Researcher: The target is a STAS/SEC14 domain-containing protein from Mesorhizobium: MIEMISAPQNVAAFRVTGTVTADDYDRVIPAIEAKLSDHKDIGVLTDLTDFEDMTAGALRRDLQYGLSKLGELHRFKRAAVISDKQWIKAATEMTDALFPQIEARVFPEDEKAQALKWVAGVQ

The starting design is an antibody Fv: VH: QVQLVQSGAEVKKPGASVKVSCKGSGYTLTDFDLHWVRQAPGQRLEWIGEIFPFFGVAYYNQKFKGRVTLTVDISASTAYMELSSLRSEDTAVYYCARYDIPTPFGVDKVVWGQGTLVTVSS VL: DVVMTQSPLSLPVTPGEPASISCRSSQSLEDSKGRNYRNWYLQKPGQSPQLLIYGVSNRASGVPDRFSGSGSGTDFTLKISRVEAEDVGVYYCMQDYGNTDTFGQGTKVEIK

The predicted pose of the binder on its target:
Amino acid sequence: MIEMISAPQNVAAFRVTGTVTADDYDRVIPAIEAKLSDHKDIGVLTDLTDFEDMTAGALRRDLQYGLSKLGELHRFKRAAVISDKQWIKAATEMTDALFPQIEARVFPEDEKAQALKWVAGVQ
Amino acid sequence: QVQLVQSGAEVKKPGASVKVSCKGSGYTLTDFDLHWVRQAPGQRLEWIGEIFPFFGVAYYNQKFKGRVTLTVDISASTAYMELSSLRSEDTAVYYCARYDIPTPFGVDKVVWGQGTLVTVSS
Amino acid sequence: DVVMTQSPLSLPVTPGEPASISCRSSQSLEDSKGRNYRNWYLQKPGQSPQLLIYGVSNRASGVPDRFSGSGSGTDFTLKISRVEAEDVGVYYCMQDYGNTDTFGQGTKVEIK
């Protein structure tokens, strides 16, 4: 399940719990599009503390949206991931290396404020 | 049913501090933006600031920066506004307000607390 | 900060008649996509404020059809097509575009 978290207008923030399904993207995609329509560049923050897995339908929706945004990746300036898990840290670092338009960082679960300030461009 | 219940009225002397509580029920405190607004007698509504409870990050009206602190206690589902160095002009009703997550057309629902009268008398 | 200026500040009304309240902002509150950060609140006597209109023209849930909002640029308007006795109170325009939310002075609507 993906739930939206209130954040500043230039940040799209989400909490992920348990299994991510295709229905979760019916909420996520409009929220991201609203932020993009208001700001040239946005940050995305995802709390993966309680993430377990995702369905094949959810993966399809994620890939479809990602492909639709290939020409606009530069508008996703920063991506913050909140997790204590080492494999999420490794995956985030790989994503950062593969997509130089997007700065991607993982933050410990007790550094939520620092994650928000960084992803919003405030240090 | 979403509710915000604020602490009771307070009478303070100039130079003291006040801490107003706002307990949320019927929703998850961390998912929603929380605002603080005051109204001095016969005056307009005045925005104090907002806090994003999940992050513990607050933004303040510059007028109050340095005297106001917004905090949350997630385990108690309660937000706090502390105002220090009180003056007679800080006499007002203080409100907390929960903003729903914005739609593309804006914030379509706001839930208000009942208000807390703070009286500063010399 | 964005300054919000309401007119009139006092509006005596007769029940059944229309009413109109204007608000001017010190800068445009439309984004580049035409989105609006202009809101109207009603504060009835002895009560907390309640949201009436958001995004210039959208009624909040439970708000009667007699309330409508419109506007562009720096000017926007709340209209009540037929005032009822329960509509008395102070109406505030409000903006949430900038770093600081700001309210207008208020318009006191009261029965003649």
């Amino acid at each position: 399940m993906i739930e939206m978290i209130s954040a500043p207008q230039n940040v799209a923030a989400f909490r992920v719990t348990g299994t991510v399904t295709a229905d979760d993207y019916d909420r996520v995609i409009p929220a991201i599009e609203a932020k993009l329509s208001d700001h040239k560049d946005i940050g995305v923050l995802t709390d993966l503390t309680d993430f377990e897995d995702m369905t094949a339908g959810a993966l399809r929706r994620d890939l479809q949206y990602g492909l639709s945004k290939l020409g606009e990746l530069h508008r996703f300036k920063r991506a913050a991931v909140i997790s204590d898990k080492q494999w999420i840290k490794a995956a985030t670092e790989m994503t950062d290396a593969l997509f130089p338009q997007i700065e991607a960082r993982v933050f410990p679960e007790d550094e939520k404020a620092q994650a928000l300030k960084w992803v919003a461009g405030v240090q | 049913q979403v509710q915000l219940v604020q602490s009771g009225a307070e009478v303070k002397k100039p130079g003291a501090s006040v801490k107003v509580s706002c307990k949320g029920s019927g929703y998850t405190l961390t998912d929603f933006d929380l605002h603080w607004v005051r109204q001095a007698p016969g005056q307009r509504l005045e925005w104090i600031g907002e806090i994003f409870p999940f992050f513990g990050v607050a933004y303040y009206n510059q007028k109050f920066k340095g005297r106001v602190t917004l905090t949350v206690d997630i385990s108690a589902s309660t937000a706090y506004m502390e105002l220090s160095s009180l003056r007679s002009e800080d006499t007002a009703v203080y409100y907390c307000a929960r903003y729903d997550i914005p739609t593309p057309f804006g914030v379509d629902k706001v839930v208000w607390g009942q208000g807390t009268l703070v009286t500063v008398s010399s | 900060d964005v300054v919000m200026t309401q007119s009139p500040l006092s509006l005596p009304v007769t029940p059944g008649e229309p009413a109109s309240i204007s608000c001017r902002s010190s800068q445009s509150l439309e984004d580049s996509k035409g989105r609006n950060y202009r809101n109207w609140y009603l504060q009835k006597p002895g009560q907390s404020p309640q949201l009436l209109i958001y995004g210039v023209s959208n009624r909040a849930s439970g708000v009667p059809d007699r309330f409508s909002g419109s506007g562009s640029g720096t000017d926007f308007t709340l209209k009540i097509s037929r005032v009822e006795a329960e509509d008395v109170g102070v109406y505030y325009c409000m903006q949430d575009y900038g770093n600081t939310d700001t309210f207008g002075q208020g318009t006191k609507v009261e029965i003649k």

How does it sit?

Modeller: All structures and binding changes here are computed predictions, unconfirmed by measurement. Numbering is sequential along each chain, and antibody residues are marked heavy or light.

In CDR-H2, heavy Phe52 and Tyr59 meet the target loop around Pro8, while heavy Phe54, Phe55 and Val57 cover a patch running from target Ile5 to the helix bearing Lys112 and Leu116. Heavy Asp31 and Asp33 hydrogen-bond to target Ser6. Salt bridges join heavy Asp31 to target Arg15 and light Arg35 to target Asp38.

Researcher: The first step is heavy F52I. The phenylalanine rests on target Ser6, Ala7 and Pro8. What happens?

Modeller: Predicted affinity falls sharply, and the variant has no reliable placement. A branched side chain probably cannot cover this loop as a flat ring does.

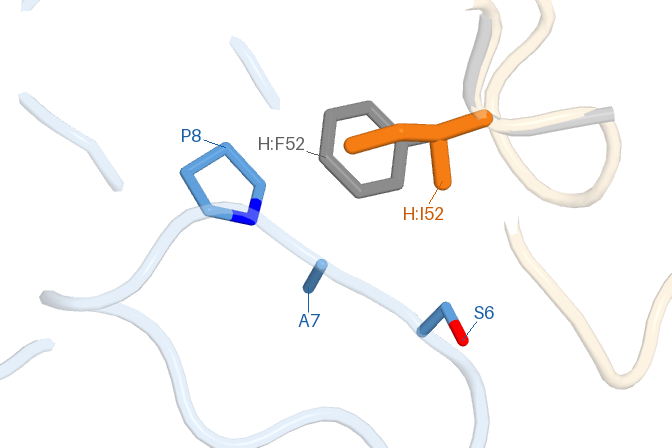
Heavy F52I overlaid on the earlier pose, with the old side chain gray, the new one orange, and target Ser6, Ala7 and Pro8 blue. Here and below, any dashes link polar atoms that lie close in one sampled model; a bond that most other predictions lack is treated as absent in the text.

Researcher: And heavy F52S, replacing the same ring on that loop?

Modeller: It is predicted to bind far worse, with an uncertain pose. Serine likely leaves the loop largely uncovered.

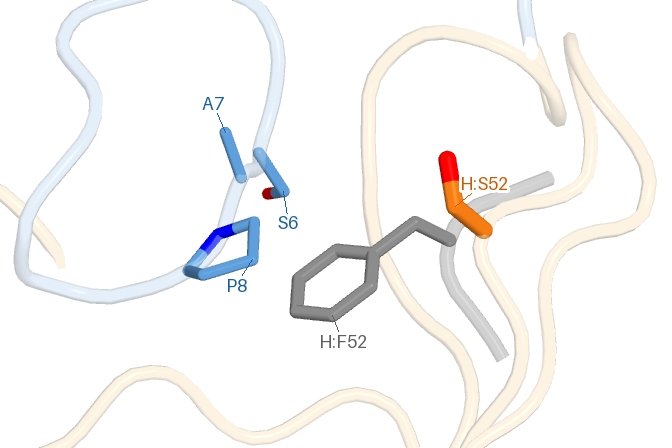
Heavy F52S overlaid on the earlier pose, beside target Ser6, Ala7 and Pro8.

Researcher: Heavy Phe55 contacts target Ile5, Leu45, Lys112 and Leu116. What does F55V do?

Modeller: The modelled interaction gets much weaker, and no dependable pose emerges. Valine is hydrophobic too, but presumably too short to span those residues.

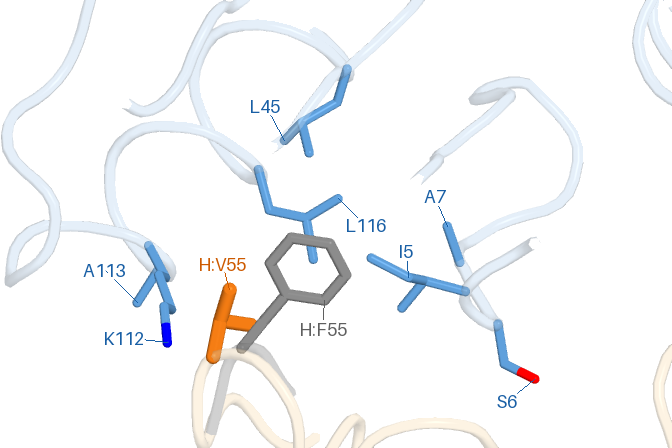
Heavy F55V overlaid on the earlier pose, near target Ile5, Leu45, Lys112 and Leu116.

Researcher: What about heavy P53T? That proline makes no consistent contact with the target.

Modeller: It is predicted to destabilize the complex greatly, leaving the pose unresolved. Proline restricts the backbone, so it may hold the neighbouring aromatic rings in position.

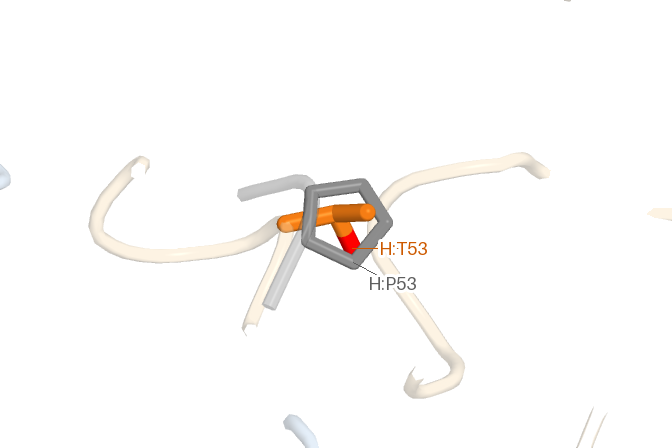
Heavy P53T overlaid on the earlier pose, with no target residue close enough to draw.

Researcher: Heavy Val57 lies against target Ala113, Leu116 and Lys117. How does V57D fare?

Modeller: Predicted affinity falls, and the new contacts are uncertain. Burying a charge against alanine and leucine may cost more than the nearby lysine repays.

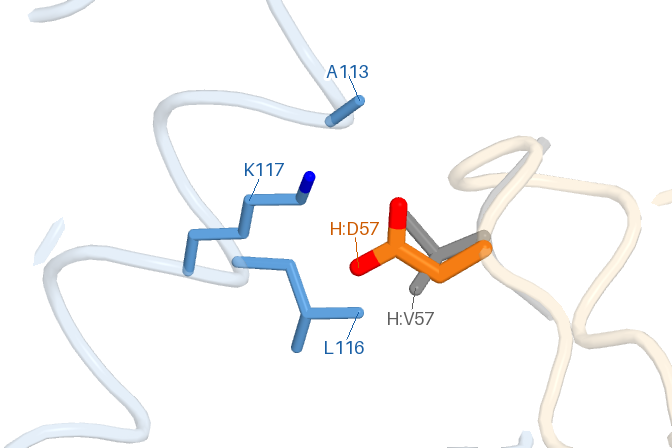
Heavy V57D with target Ala113, Leu116 and Lys117.

Researcher: In CDR-H3, heavy Ile101 touches target Met4. What follows from I101F?

Modeller: This variant is predicted to bind better and becomes the current lead. The ring keeps target Met4 and also reaches Ile5 and Ser6, while light Arg35 gains packing against target Asp38. Broader coverage of the target's N-terminal stretch is the likely benefit.

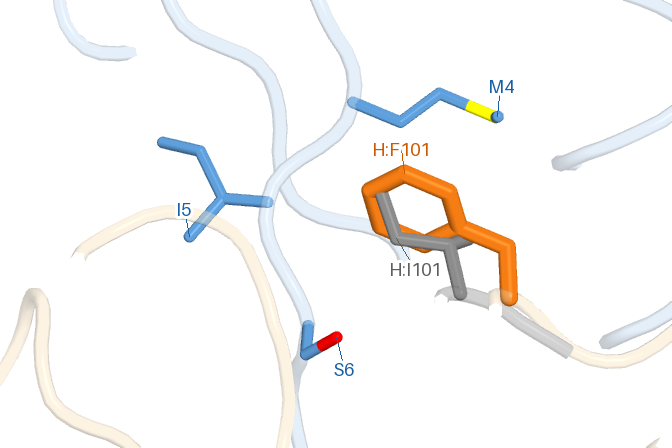
Heavy I101F with target Met4, Ile5 and Ser6.

Researcher: On that lead, heavy Y59H replaces a tyrosine lying against target Pro8. The result?

Modeller: The modelled interaction gets far weaker, with no trustworthy pose. Aromatic faces pair well with proline, and the smaller, more polar histidine probably makes a poorer partner.

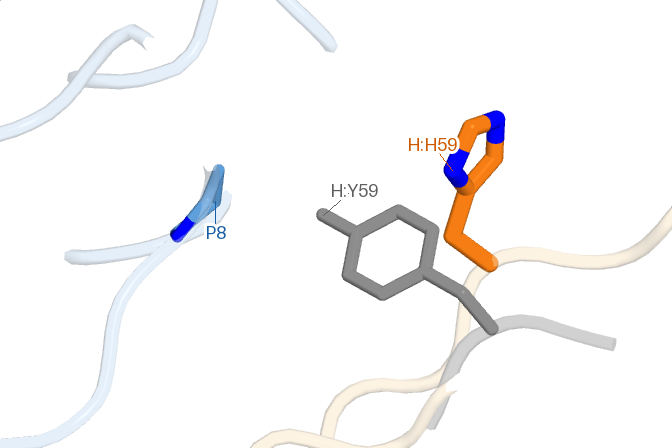
Heavy Y59H with target Pro8.

Researcher: Heavy Phe32 only grazes target Ser6. What does F32S change?

Modeller: Predicted affinity falls steeply. Serine still grazes that residue, but neighbouring heavy Asp31 loses its backbone hydrogen bonds with target Ser6, along with its proximity to the like-charged target Glu3. The ring may brace CDR-H1 so that those bonds can form.

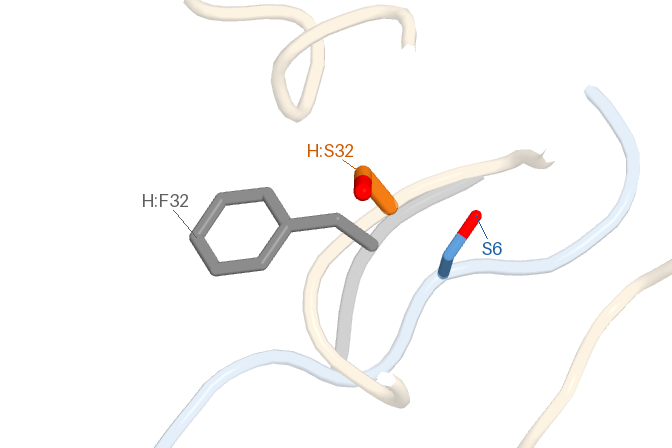
Heavy F32S with target Ser6.

Researcher: Back to heavy Val57, on target Ala113, Leu116 and Lys117. What about V57L?

Modeller: It is predicted to bind much worse and cannot be placed with confidence. Taken with the aspartate result, this suggests that the helix suits a side chain both compact and nonpolar.

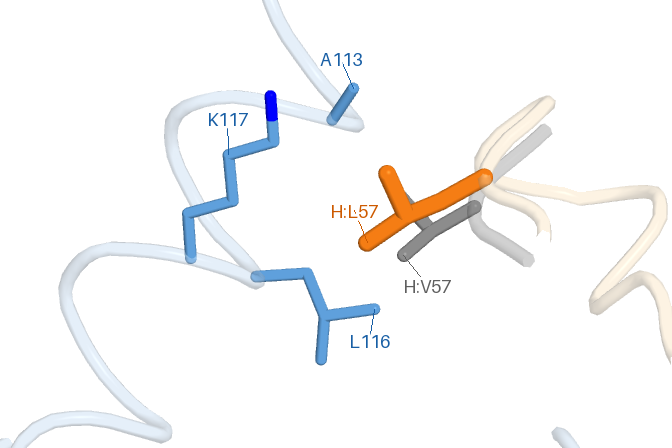
Heavy V57L with target Ala113, Leu116 and Lys117.

Researcher: In the current lead, heavy Phe55 touches target Ala13 as well as Ile5, Leu45, Lys112 and Leu116. How does F55Q compare?

Modeller: The mutation is predicted to destabilize the complex severely, and the pose is unclear. Glutamine is longer than valine, but its polar amide seems ill suited to this largely hydrophobic patch.

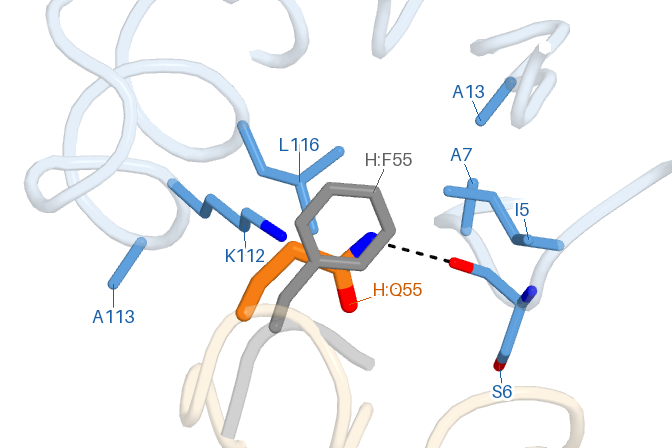
Heavy F55Q near target Ile5, Ala13, Lys112 and Leu116.

Researcher: Light Tyr37 hydrogen-bonds to target Asp38. What happens with Y37D?

Modeller: Predicted affinity rises, so the mutation joins heavy I101F in the current lead. The aspartate has no steady target contact. Elsewhere, light Asp96 gains a hydrogen bond to target Gln9, light Asp31 is no longer near the like-charged target Asp38, and light Lys33 loses contact with target Ser37. Removing the bulky ring may let the light chain settle more favorably.

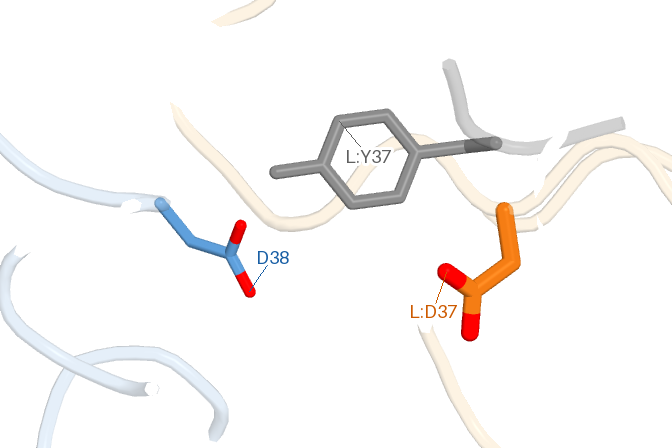
Light Y37D with target Asp38.

Researcher: Heavy Thr30 just brushes target Ile5 and Arg15. And T30N?

Modeller: The modelled interaction gets stronger, and this mutation is also carried into the current lead. Asparagine makes no persistent target contact, and heavy Val57 stops touching target Lys117. The contacts do not explain the gain.

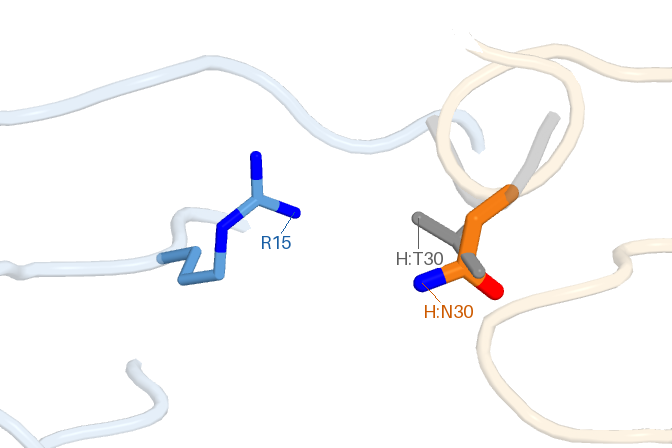
Heavy T30N with target Arg15.

Researcher: The next step puts heavy F55V on this lead, where the ring still meets target Ile5, Ala13, Leu45, Lys112 and Leu116. How does it fare?

Modeller: It is again predicted to bind far worse, without a credible pose. The mutations elsewhere apparently do not reduce the need for a large hydrophobic group here.

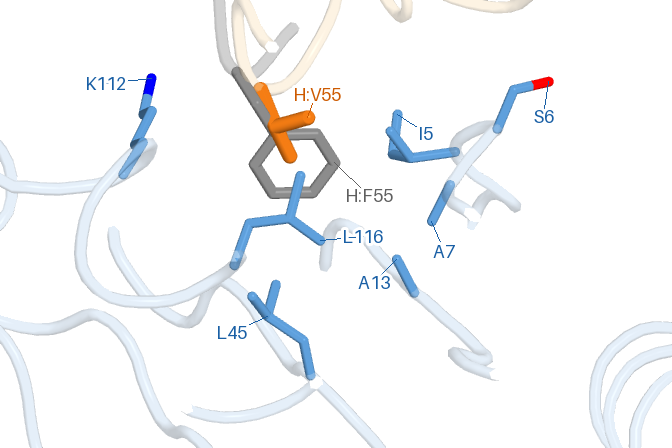
Heavy F55V overlaid on the earlier pose, near target Ile5, Ala13, Leu45, Lys112 and Leu116.

Researcher: Light Asp37 now makes marginal contact with target Gln9. What does reversing its charge with D37K do?

Modeller: Predicted affinity is essentially unchanged, so the current lead keeps aspartate. Lysine forms a salt bridge with target Asp38, perhaps offset by the cost of shedding water. That opposite charges fare alike suggests the earlier gain comes from removing tyrosine.

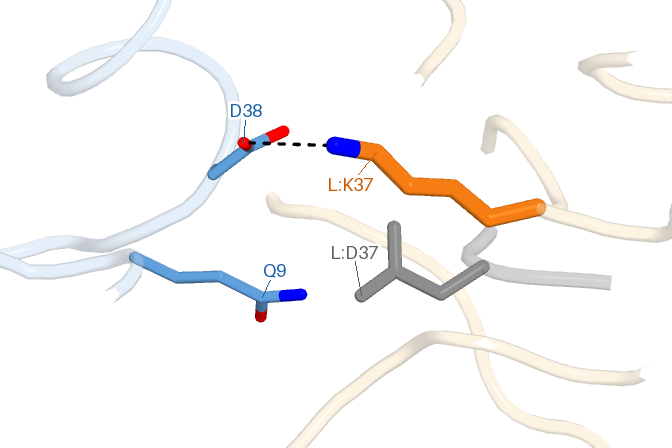
Light D37K with target Gln9 and Asp38.

Researcher: Heavy Phe54 sits against target Ile5, Asp47 and Lys112. What about F54P?

Modeller: The modelled interaction gets much weaker, and the placement becomes unreliable. Proline removes the aromatic surface and, directly after heavy Pro53, may also distort the loop.

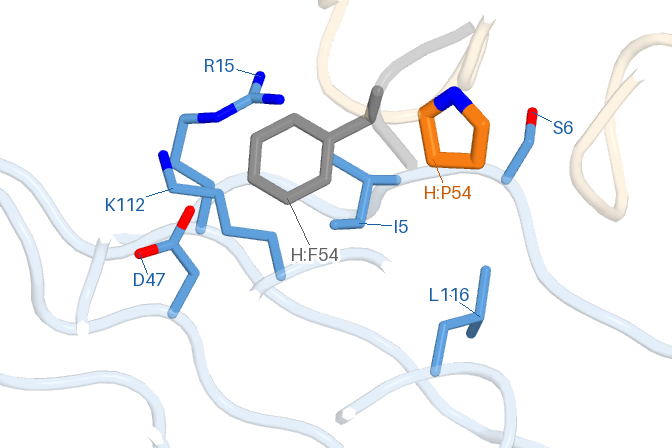
Heavy F54P overlaid on the earlier pose, near target Ile5, Asp47 and Lys112.

Researcher: Heavy Phe101 covers target Met4, Ile5 and Ser6. How does F101W compare?

Modeller: It is predicted to bind worse, so phenylalanine stays. Tryptophan touches the same residues, and heavy Val57 regains target Lys117, so the contacts offer no clear cause. The larger ring may simply fit less comfortably.

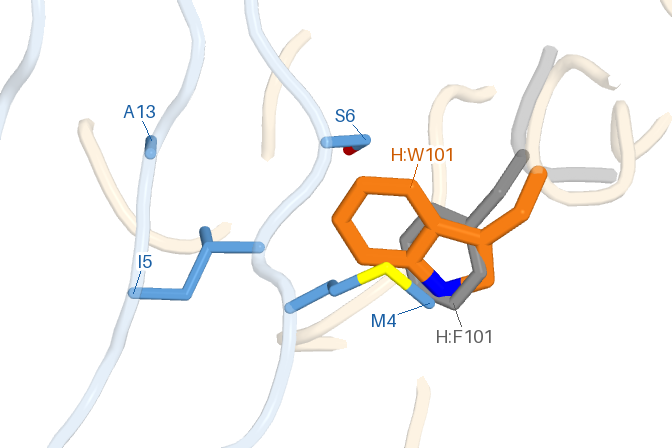
Heavy F101W with target Met4, Ile5, Ser6 and Ala13.

Researcher: Which design ranks highest overall?

Modeller: The one carrying heavy T30N+I101F and light Y37D. It is predicted to bind far better than the start, with a confidently modelled interface. Its sequence is: VH: QVQLVQSGAEVKKPGASVKVSCKGSGYTLNDFDLHWVRQAPGQRLEWIGEIFPFFGVAYYNQKFKGRVTLTVDISASTAYMELSSLRSEDTAVYYCARYDFPTPFGVDKVVWGQGTLVTVSS VL: DVVMTQSPLSLPVTPGEPASISCRSSQSLEDSKGRNDRNWYLQKPGQSPQLLIYGVSNRASGVPDRFSGSGSGTDFTLKISRVEAEDVGVYYCMQDYGNTDTFGQGTKVEIK

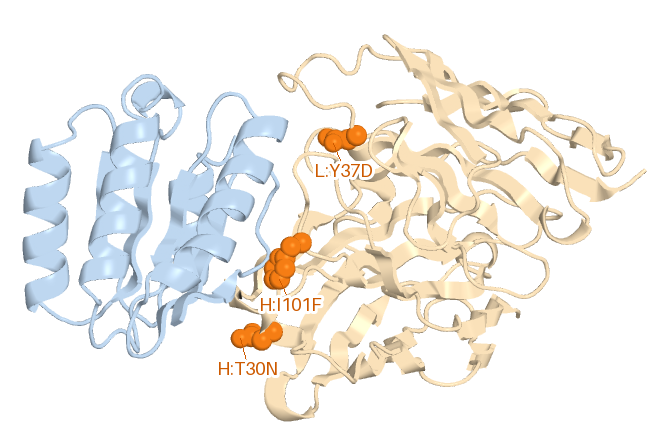
The whole final complex, with the target pale blue, the antibody pale orange, and side chains that differ from the start as orange spheres.

Researcher: What does this target want from a binder?

Modeller: The predictions favor an aromatic CDR-H2: heavy Phe52 and Tyr59 around target Pro8, and heavy Phe54 and Phe55 over target Ile5 and Lys112. Size appears to matter alongside chemistry. Compact valine is preferred at heavy 57, and phenylalanine outranks both isoleucine and tryptophan at heavy 101.

They also favor keeping heavy Pro53 and Phe32, probably as loop supports, and asparagine over threonine at heavy 30. At light 37, either aspartate or lysine looks preferable to tyrosine. Polar contacts complete the best design's interface: heavy Asp31 and Asp33 with target Ser6, heavy Asp31 with target Arg15, the heavy Pro104 backbone with target Ser37, light Arg35 with target Asp38, and light Asp96 with target Gln9.

The predictions argue against trading the CDR-H2 rings for smaller or more polar groups, putting aspartate or leucine at heavy 57, and assuming a residue is dispensable because it scarcely touches the target.